The starting design is a helical minibinder of 77 residues that lays its third helix across the strands of its target, a WGR domain-containing protein from Alphaproteobacteria. Its second helix meets a target helix, and its fourth reaches a charged loop.

Target: MDILISYDIADGNPDAHEPLLTAAEKEGLLYVWKGANYVNRLPNTTLWGIFDSAEAANEAFDRALKKVGRDLGYTVKLEKRATTPMGSSLVTSDTRKKPETR

Starting design: MSKEELQQRYSAFAKRNGLSSEEAEEDFERFYGVYSGNAKNNPEAAIRMFDVLLAYRGDEDEKLILRFLRDFLKEAQ

Modelled complex:
């Protein structure tokens, strides 16, 4: 099922926000989502993936968060997380691209 | 097909396209998680995710592994 995660993490030094996007990608959580005609950049603290459950998506997110903490040398604090199956969805983004046709 | 078999096939393909073994291994490990998380149980989901990544990535080396994995899944269907 399509799962959307919205989250807040505490600020830290070095910054954890961008490394989390990279680590989450390796776990199948992407910062982009395809609507009808475009691949859209999601809000900076929002990820999409396809998982068997919201719990499975949260487990993938937790693995990414742990990896970032190890890489940066401090525990990245998760302040908030909302995880939900996506229904019929609308995304507005100023950053979008046409799918590759090849 | 096993991860090791798929990785070997990609490594041969990448070598023909001018990537070093180190580059090929790094790229494969980076994107295999998208494949392994979705392809076993839902190959259409994995294809969707690779199409999304292909549209958003600008690096031709990254596109090589992404096309390889997507095309492999399409042919297996």
């Amino acid at each position: 099922m399509d799962i959307l995660i919205s989250y807040d993490i505490a600020d830290g030094n070095p910054d954890a926000h961008e490394p989390l996007l990279t680590a989450a990608e390796k776990e199948g959580l992407l910062y982009v989502w395809k609507g009808a005609n475009y691949v859209n950049r999601l809000p900076n603290t929002t990820l999409w993936g396809i998982f068997d459950s919201a719990e499975a998506a949260n487990e993938a997110f937790d693995r990414a968060l742990k990896k970032v903490g190890r890489d940066l040398g401090y525990t990245v604090k998760l302040e908030k997380r909302a995880t939900t199956p996506m229904g019929s969805s609308l995304v507005t983004s100023d950053t979008r691209k046409k799918p590759e046709t090849r | 097909m096993s991860k090791e078999e798929l990785q070997q096939r990609y490594s041969a393909f990448a070598k023909r396209n001018g990537l070093s073994s180190e580059e090929a291994e790094e790229d494969f490990e980076r994107f295999y998680g998208v494949y392994s998380g979705n392809a076993k149980n839902n190959p259409e989901a994995a294809i969707r995710m690779f199409d999304v990544l292909l549209a958003y990535r600008g690096d031709e080396d990254e596109k090589l592994i992404l096309r390889f994995l997507r095309d492999f899944l399409k042919e297996a269907q």

All structures and binding effects here are computed, not measured. Each mutant is made from and compared with the best design so far, called the reference. Residues belong to the binder unless marked as the target's.

Q: In helix 3, A55 rests on target V39 and P99, and Y56 on target Y31, V32, V39, R41, T95 and K97. What do A55F and Y56E do?

A: Computed binding goes down, and no reliable pose emerges. Crowding at 55 or trading a packed ring for a charge could be responsible.

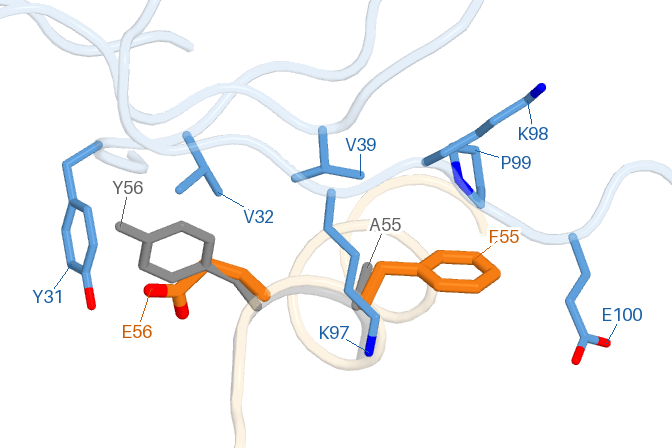
A55F and Y56E by target Y31, V39 and P99, with old side chains gray, new ones orange and target residues blue. Here and below, any dashes link polar atoms that lie close in one sampled model; the text counts only contacts that most of the models share.

Q: Also in helix 3, M49 lies against target G28, L30 and W48, while D51 has no lasting contact. What about M49Q with D51E?

A: The pair is predicted to boost binding greatly and joins the reference. Q49 still meets target L30 and W48 and hydrogen bonds to the target G28 backbone, while N38 bonds to the target I50 backbone. An amide satisfying an exposed backbone group is a plausible cause, though neither replacement is tested alone.

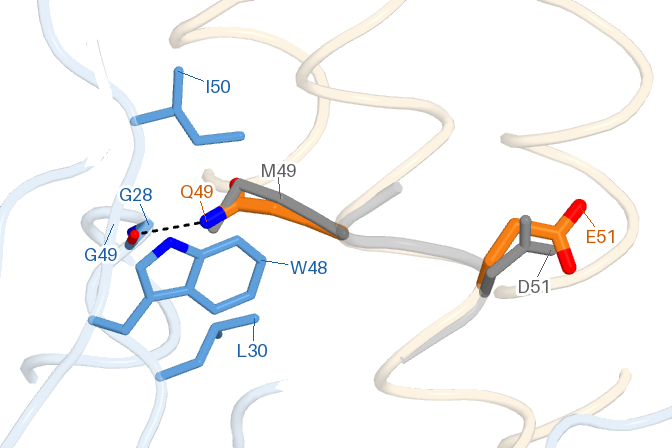
M49Q and D51E, with target G28, L30 and W48.

Q: R67 in helix 4 forms a salt bridge with target E100 but also touches the positive target R102. How does R67E fare?

A: It is predicted to be harmful. E67 finds no steady partner, and K63 also loses its bridge to target E100. That attraction apparently outweighs the nearby repulsion.

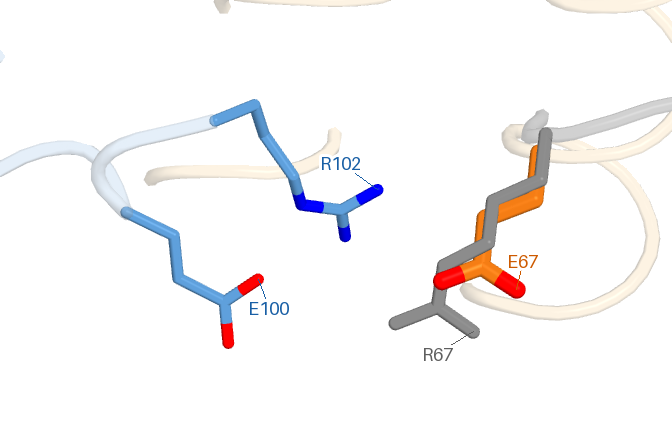
R67E by target E100 and R102.

Q: R30 in helix 2 makes a salt bridge with target E25. What follows from R30H?

A: Computed binding goes up, and H30 is carried forward. It hydrogen bonds to target E25 and nestles against target T22, E25 and K26. V34 gains contact with target E25, although N38 loses its backbone bond. The compact polar ring seems to fit this helix surface better than a long charged chain.

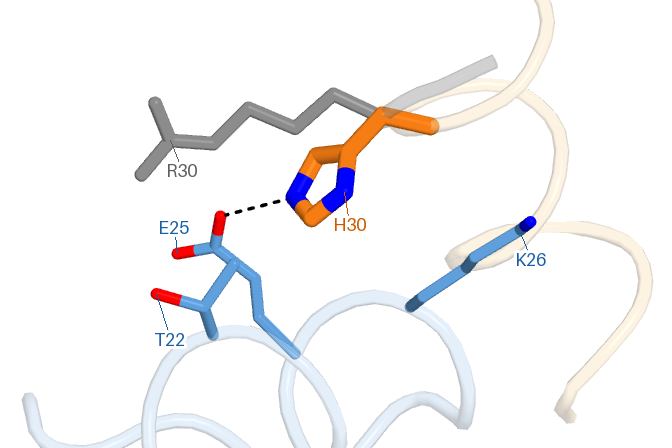
R30H by target T22, E25 and K26.

Q: In helix 3, R48 pairs with target D2 and leans on target I50, while L53 touches target L30. What happens with R48A and L53Y?

A: They are predicted to diminish binding sharply. With no dependable pose, we can only suspect the removed salt bridge, an oversized tyrosine, or both.

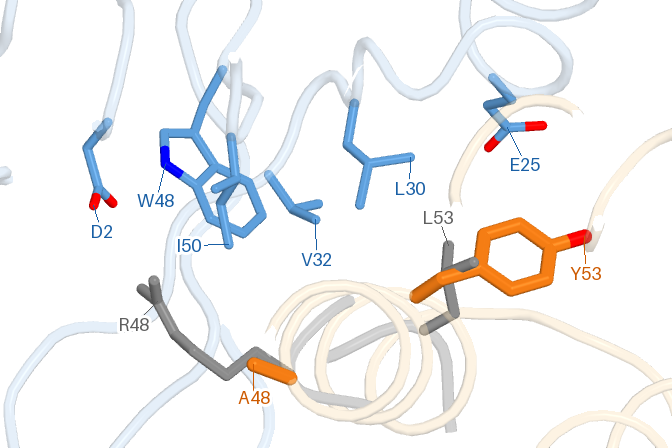
R48A and L53Y by target D2, L30 and I50.

Q: V34 in helix 2 touches target E25, and Q49 bonds to target G28. How do V34A and Q49F compare?

A: Computed binding goes far down. A34 meets target K26 with a bond between backbones, and F49 lies on target G28 and L30. Phenylalanine cannot supply the amide's hydrogen bond, which may be part of the cost.

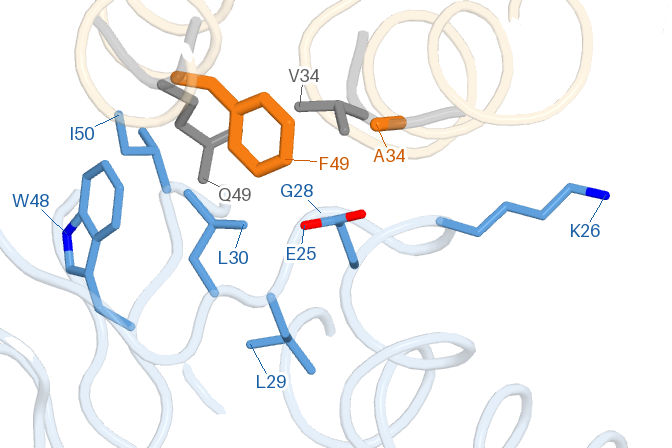
V34A and Q49F by target K26, G28 and L30.

Q: G37 in helix 2 grazes target E27, G28 and F51, and loop residue N41 has no regular partner. What do G37R and N41K bring?

A: They are predicted to be helpful, and both enter the reference. R37 settles on target F51 despite the positive target R63 nearby, K41 brushes target D52, and N38 regains its backbone bond. The added packing may outweigh the repulsion, but the two replacements share the credit.

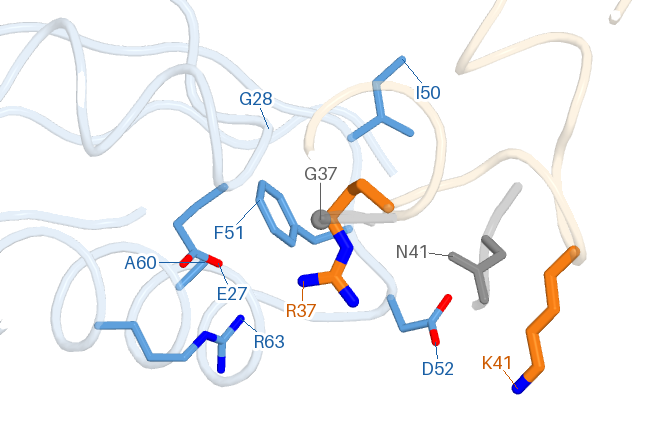
G37R and N41K by target F51, D52 and R63.

Q: H30 sits on target T22, E25 and K26, and L53 on target L30. What of H30W with L53M?

A: This mutant is predicted to be very harmful. W30 keeps target T22 and K26 but loses the bond to target E25, while M53 touches target E25 and L30. V34, N38 and Y56 also lose contacts, suggesting that the new side chains shift the fit.

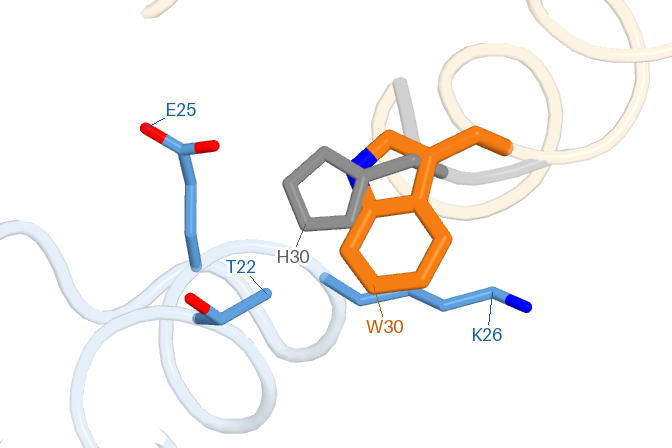
H30W by target T22, E25 and K26.

Q: E29 in helix 2 skims target K26, and R70 in helix 4 bonds to the target R102 backbone. Where do E29D and R70D lead?

A: Computed binding goes down steeply. D70 gains a salt bridge with target R102, but D29 has no stable contact, and H30 and V34 lose packing. A new charge pair seemingly cannot repay a looser helix 2.

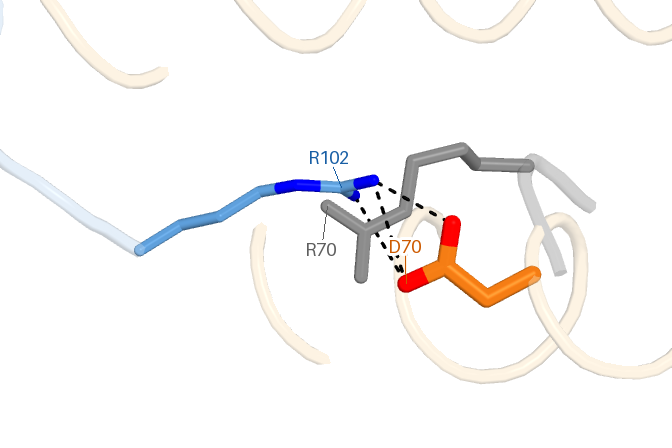
R70D by target R102, with the old binder overlaid on the new pose.

Q: V34 rests on target E25, and Q49 reaches target G28, L30 and W48. What comes of V34N and Q49N?

A: They are predicted to diminish binding greatly. N34 bonds to the target E25 backbone, but N49 loses the bond to target G28 and only grazes its neighbours. Asparagine may be too short at 49, though the change at 34 could also contribute.

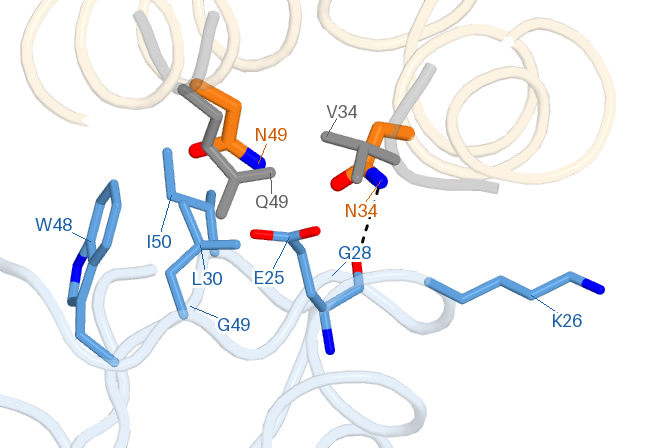
V34N and Q49N by target E25, G28 and W48.

Q: L54 in helix 3 touches target E100, with which K63 in helix 4 forms a salt bridge. How do L54Y and K63R fare?

A: Computed binding goes down a long way. Y54 merely brushes target R102, and neither R63 nor R67 bridges to target E100. The positive charge is retained, so shape probably matters here too.

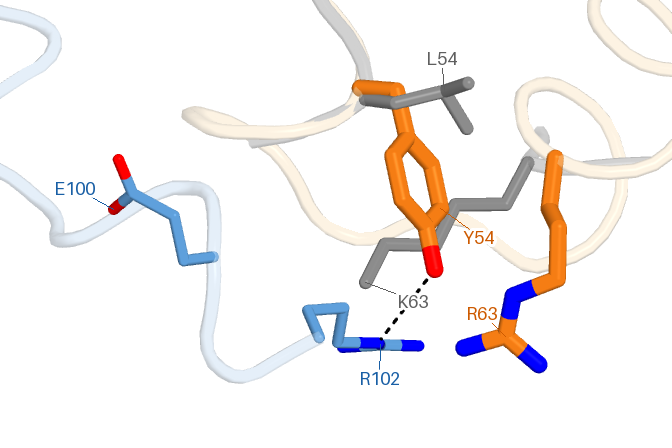
L54Y and K63R by target E100 and R102.

Q: G33 in helix 2 lightly meets target K26, and V52 in helix 3 fits against target V32, V39 and W48. What about G33F and V52M?

A: The pair is predicted to be strongly harmful. F33 lies on target K26, and M52 trades target V32 for target W33 and K34, while H30, N38 and R48 lose contacts. The extra bulk may nudge the helices out of place.

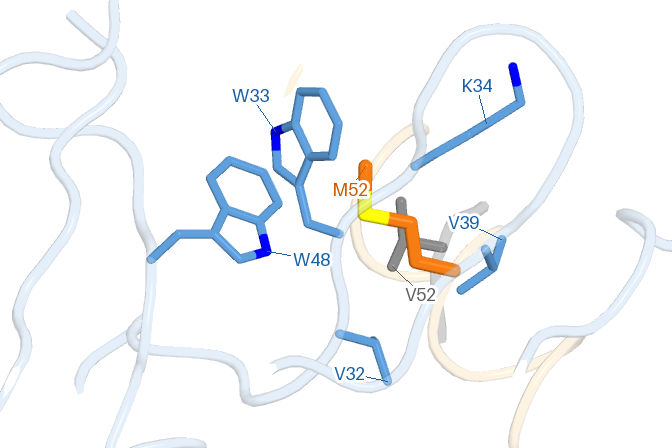
V52M by target V32, W33, K34, V39 and W48.

Q: E29 just reaches target K26, while R48 engages target D2 and I50. What do E29Y and R48I do?

A: They are predicted to diminish binding severely. Y29 remains marginal, and I48 loses the salt bridge and only skims target W48 and I50. Both mutants lacking R48 suffer, which suggests that its charge matters, although neither isolates it.

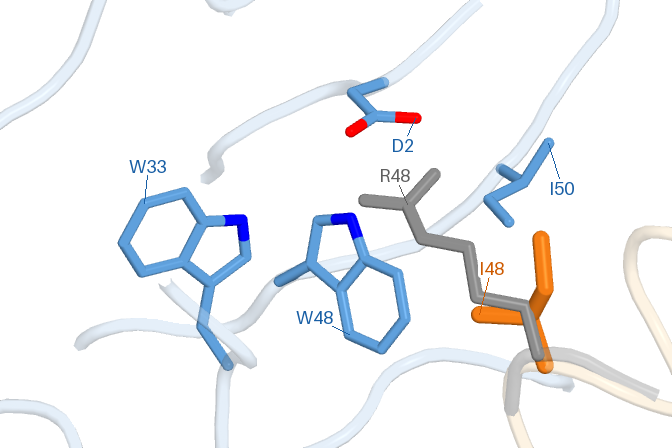
R48I by target D2, W48 and I50.

Q: Y56 lies among target Y31, V32, V39, R41, T95 and K97. What happens when Y56F removes its hydroxyl?

A: The replacement is predicted to be harmless, with no clear gain, so the reference keeps Y56. F56 has the same neighbours, implying that the ring does the work.

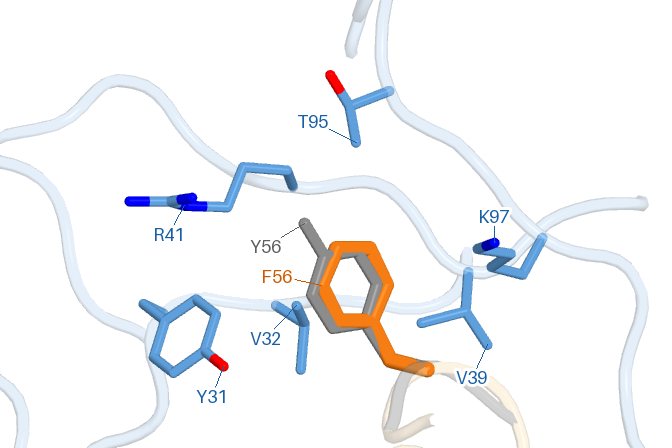
Y56F by target Y31, V32, V39 and R41.

Q: V34 contacts target E25, and L53 contacts target L30. What is the effect of V34S with L53I?

A: Computed binding goes down markedly. I53 still meets target L30, but S34 makes only glancing contacts, and hydrogen bonds from N38 to target I50 and from R57 to target Y31 vanish. Lost packing at 34 or altered branching at 53 could explain it.

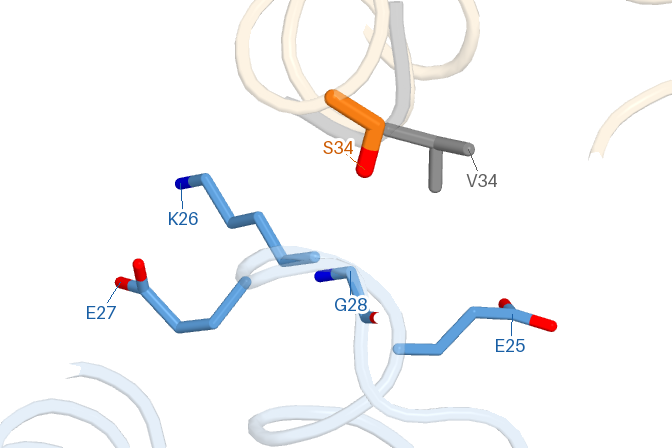
V34S by target E25, K26, E27 and G28.

Q: H30 hydrogen bonds to target E25, and R67 pairs with target E100. How do H30K and R67N turn out?

A: They are predicted to be harmful. K30 hardly reaches target E25 and K26, N67 has no steady contact, and L54 and K63 let go of target E100. Both flanks of the interface appear to loosen.

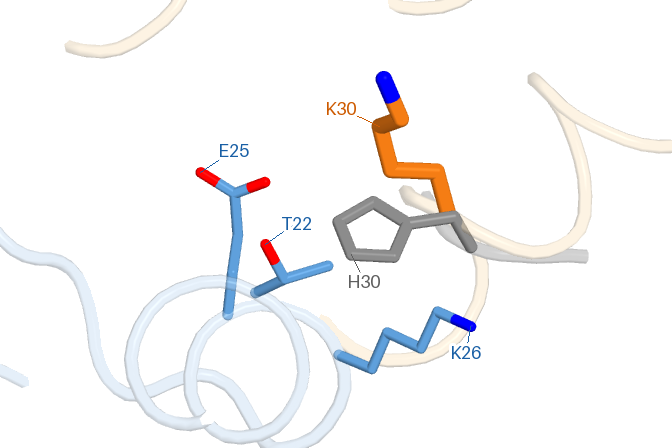
H30K by target T22, E25 and K26.

Q: N38 in helix 2 bonds to the backbone of target I50, a residue that A45 in helix 3 also touches. What follows from N38K and A45L?

A: Computed binding goes far down, and the pose is too uncertain to read. Lysine may fail to reproduce the amide's bond, or leucine may lack room.

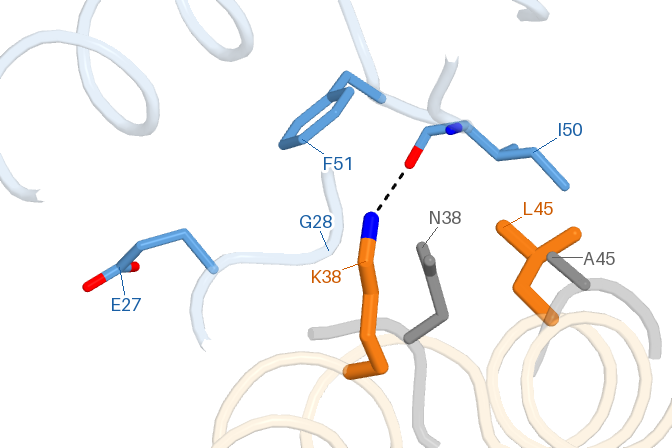
N38K and A45L by target I50 and F51.

The best design overall carries R30H, G37R, N41K, M49Q and D51E, and is predicted to bind far better than the start.

Final design: MSKEELQQRYSAFAKRNGLSSEEAEEDFEHFYGVYSRNAKKNPEAAIRQFEVLLAYRGDEDEKLILRFLRDFLKEAQ

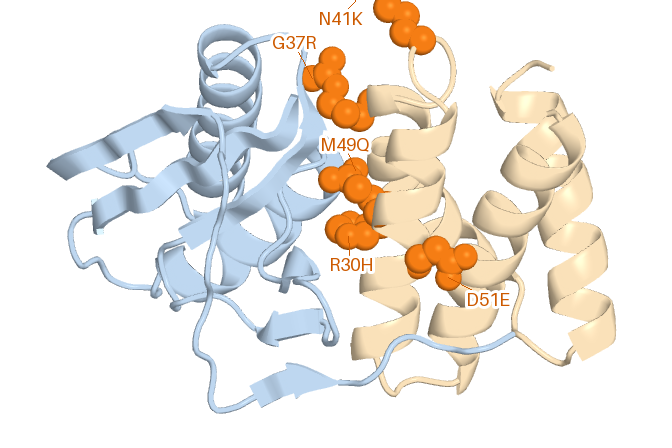
The final complex, with the target pale blue, the binder pale orange and side chains that differ from the start as orange spheres.

For this target, the predictions favor a closely fitted helix 3. That means an aromatic ring at 56, either tyrosine or phenylalanine, glutamine at 49 to reach the target G28 backbone, and arginine at 48 for target D2. Around them they favor small A45 and A55 and aliphatic V52, L53 and L54, though much of this evidence comes from paired replacements.

On helix 2, they favor histidine at 30 and valine at 34 against target E25, arginine at 37 on target F51 (tested together with K41), and asparagine at 38 for the target I50 backbone. On helix 4, they favor positive K63 and R67 facing target E100, and R70 at the target R102 backbone. They argue against adding bulk to the snug face of helix 3, shortening side chains that reach the target's backbone, and giving up the salt bridges to target D2 and E100.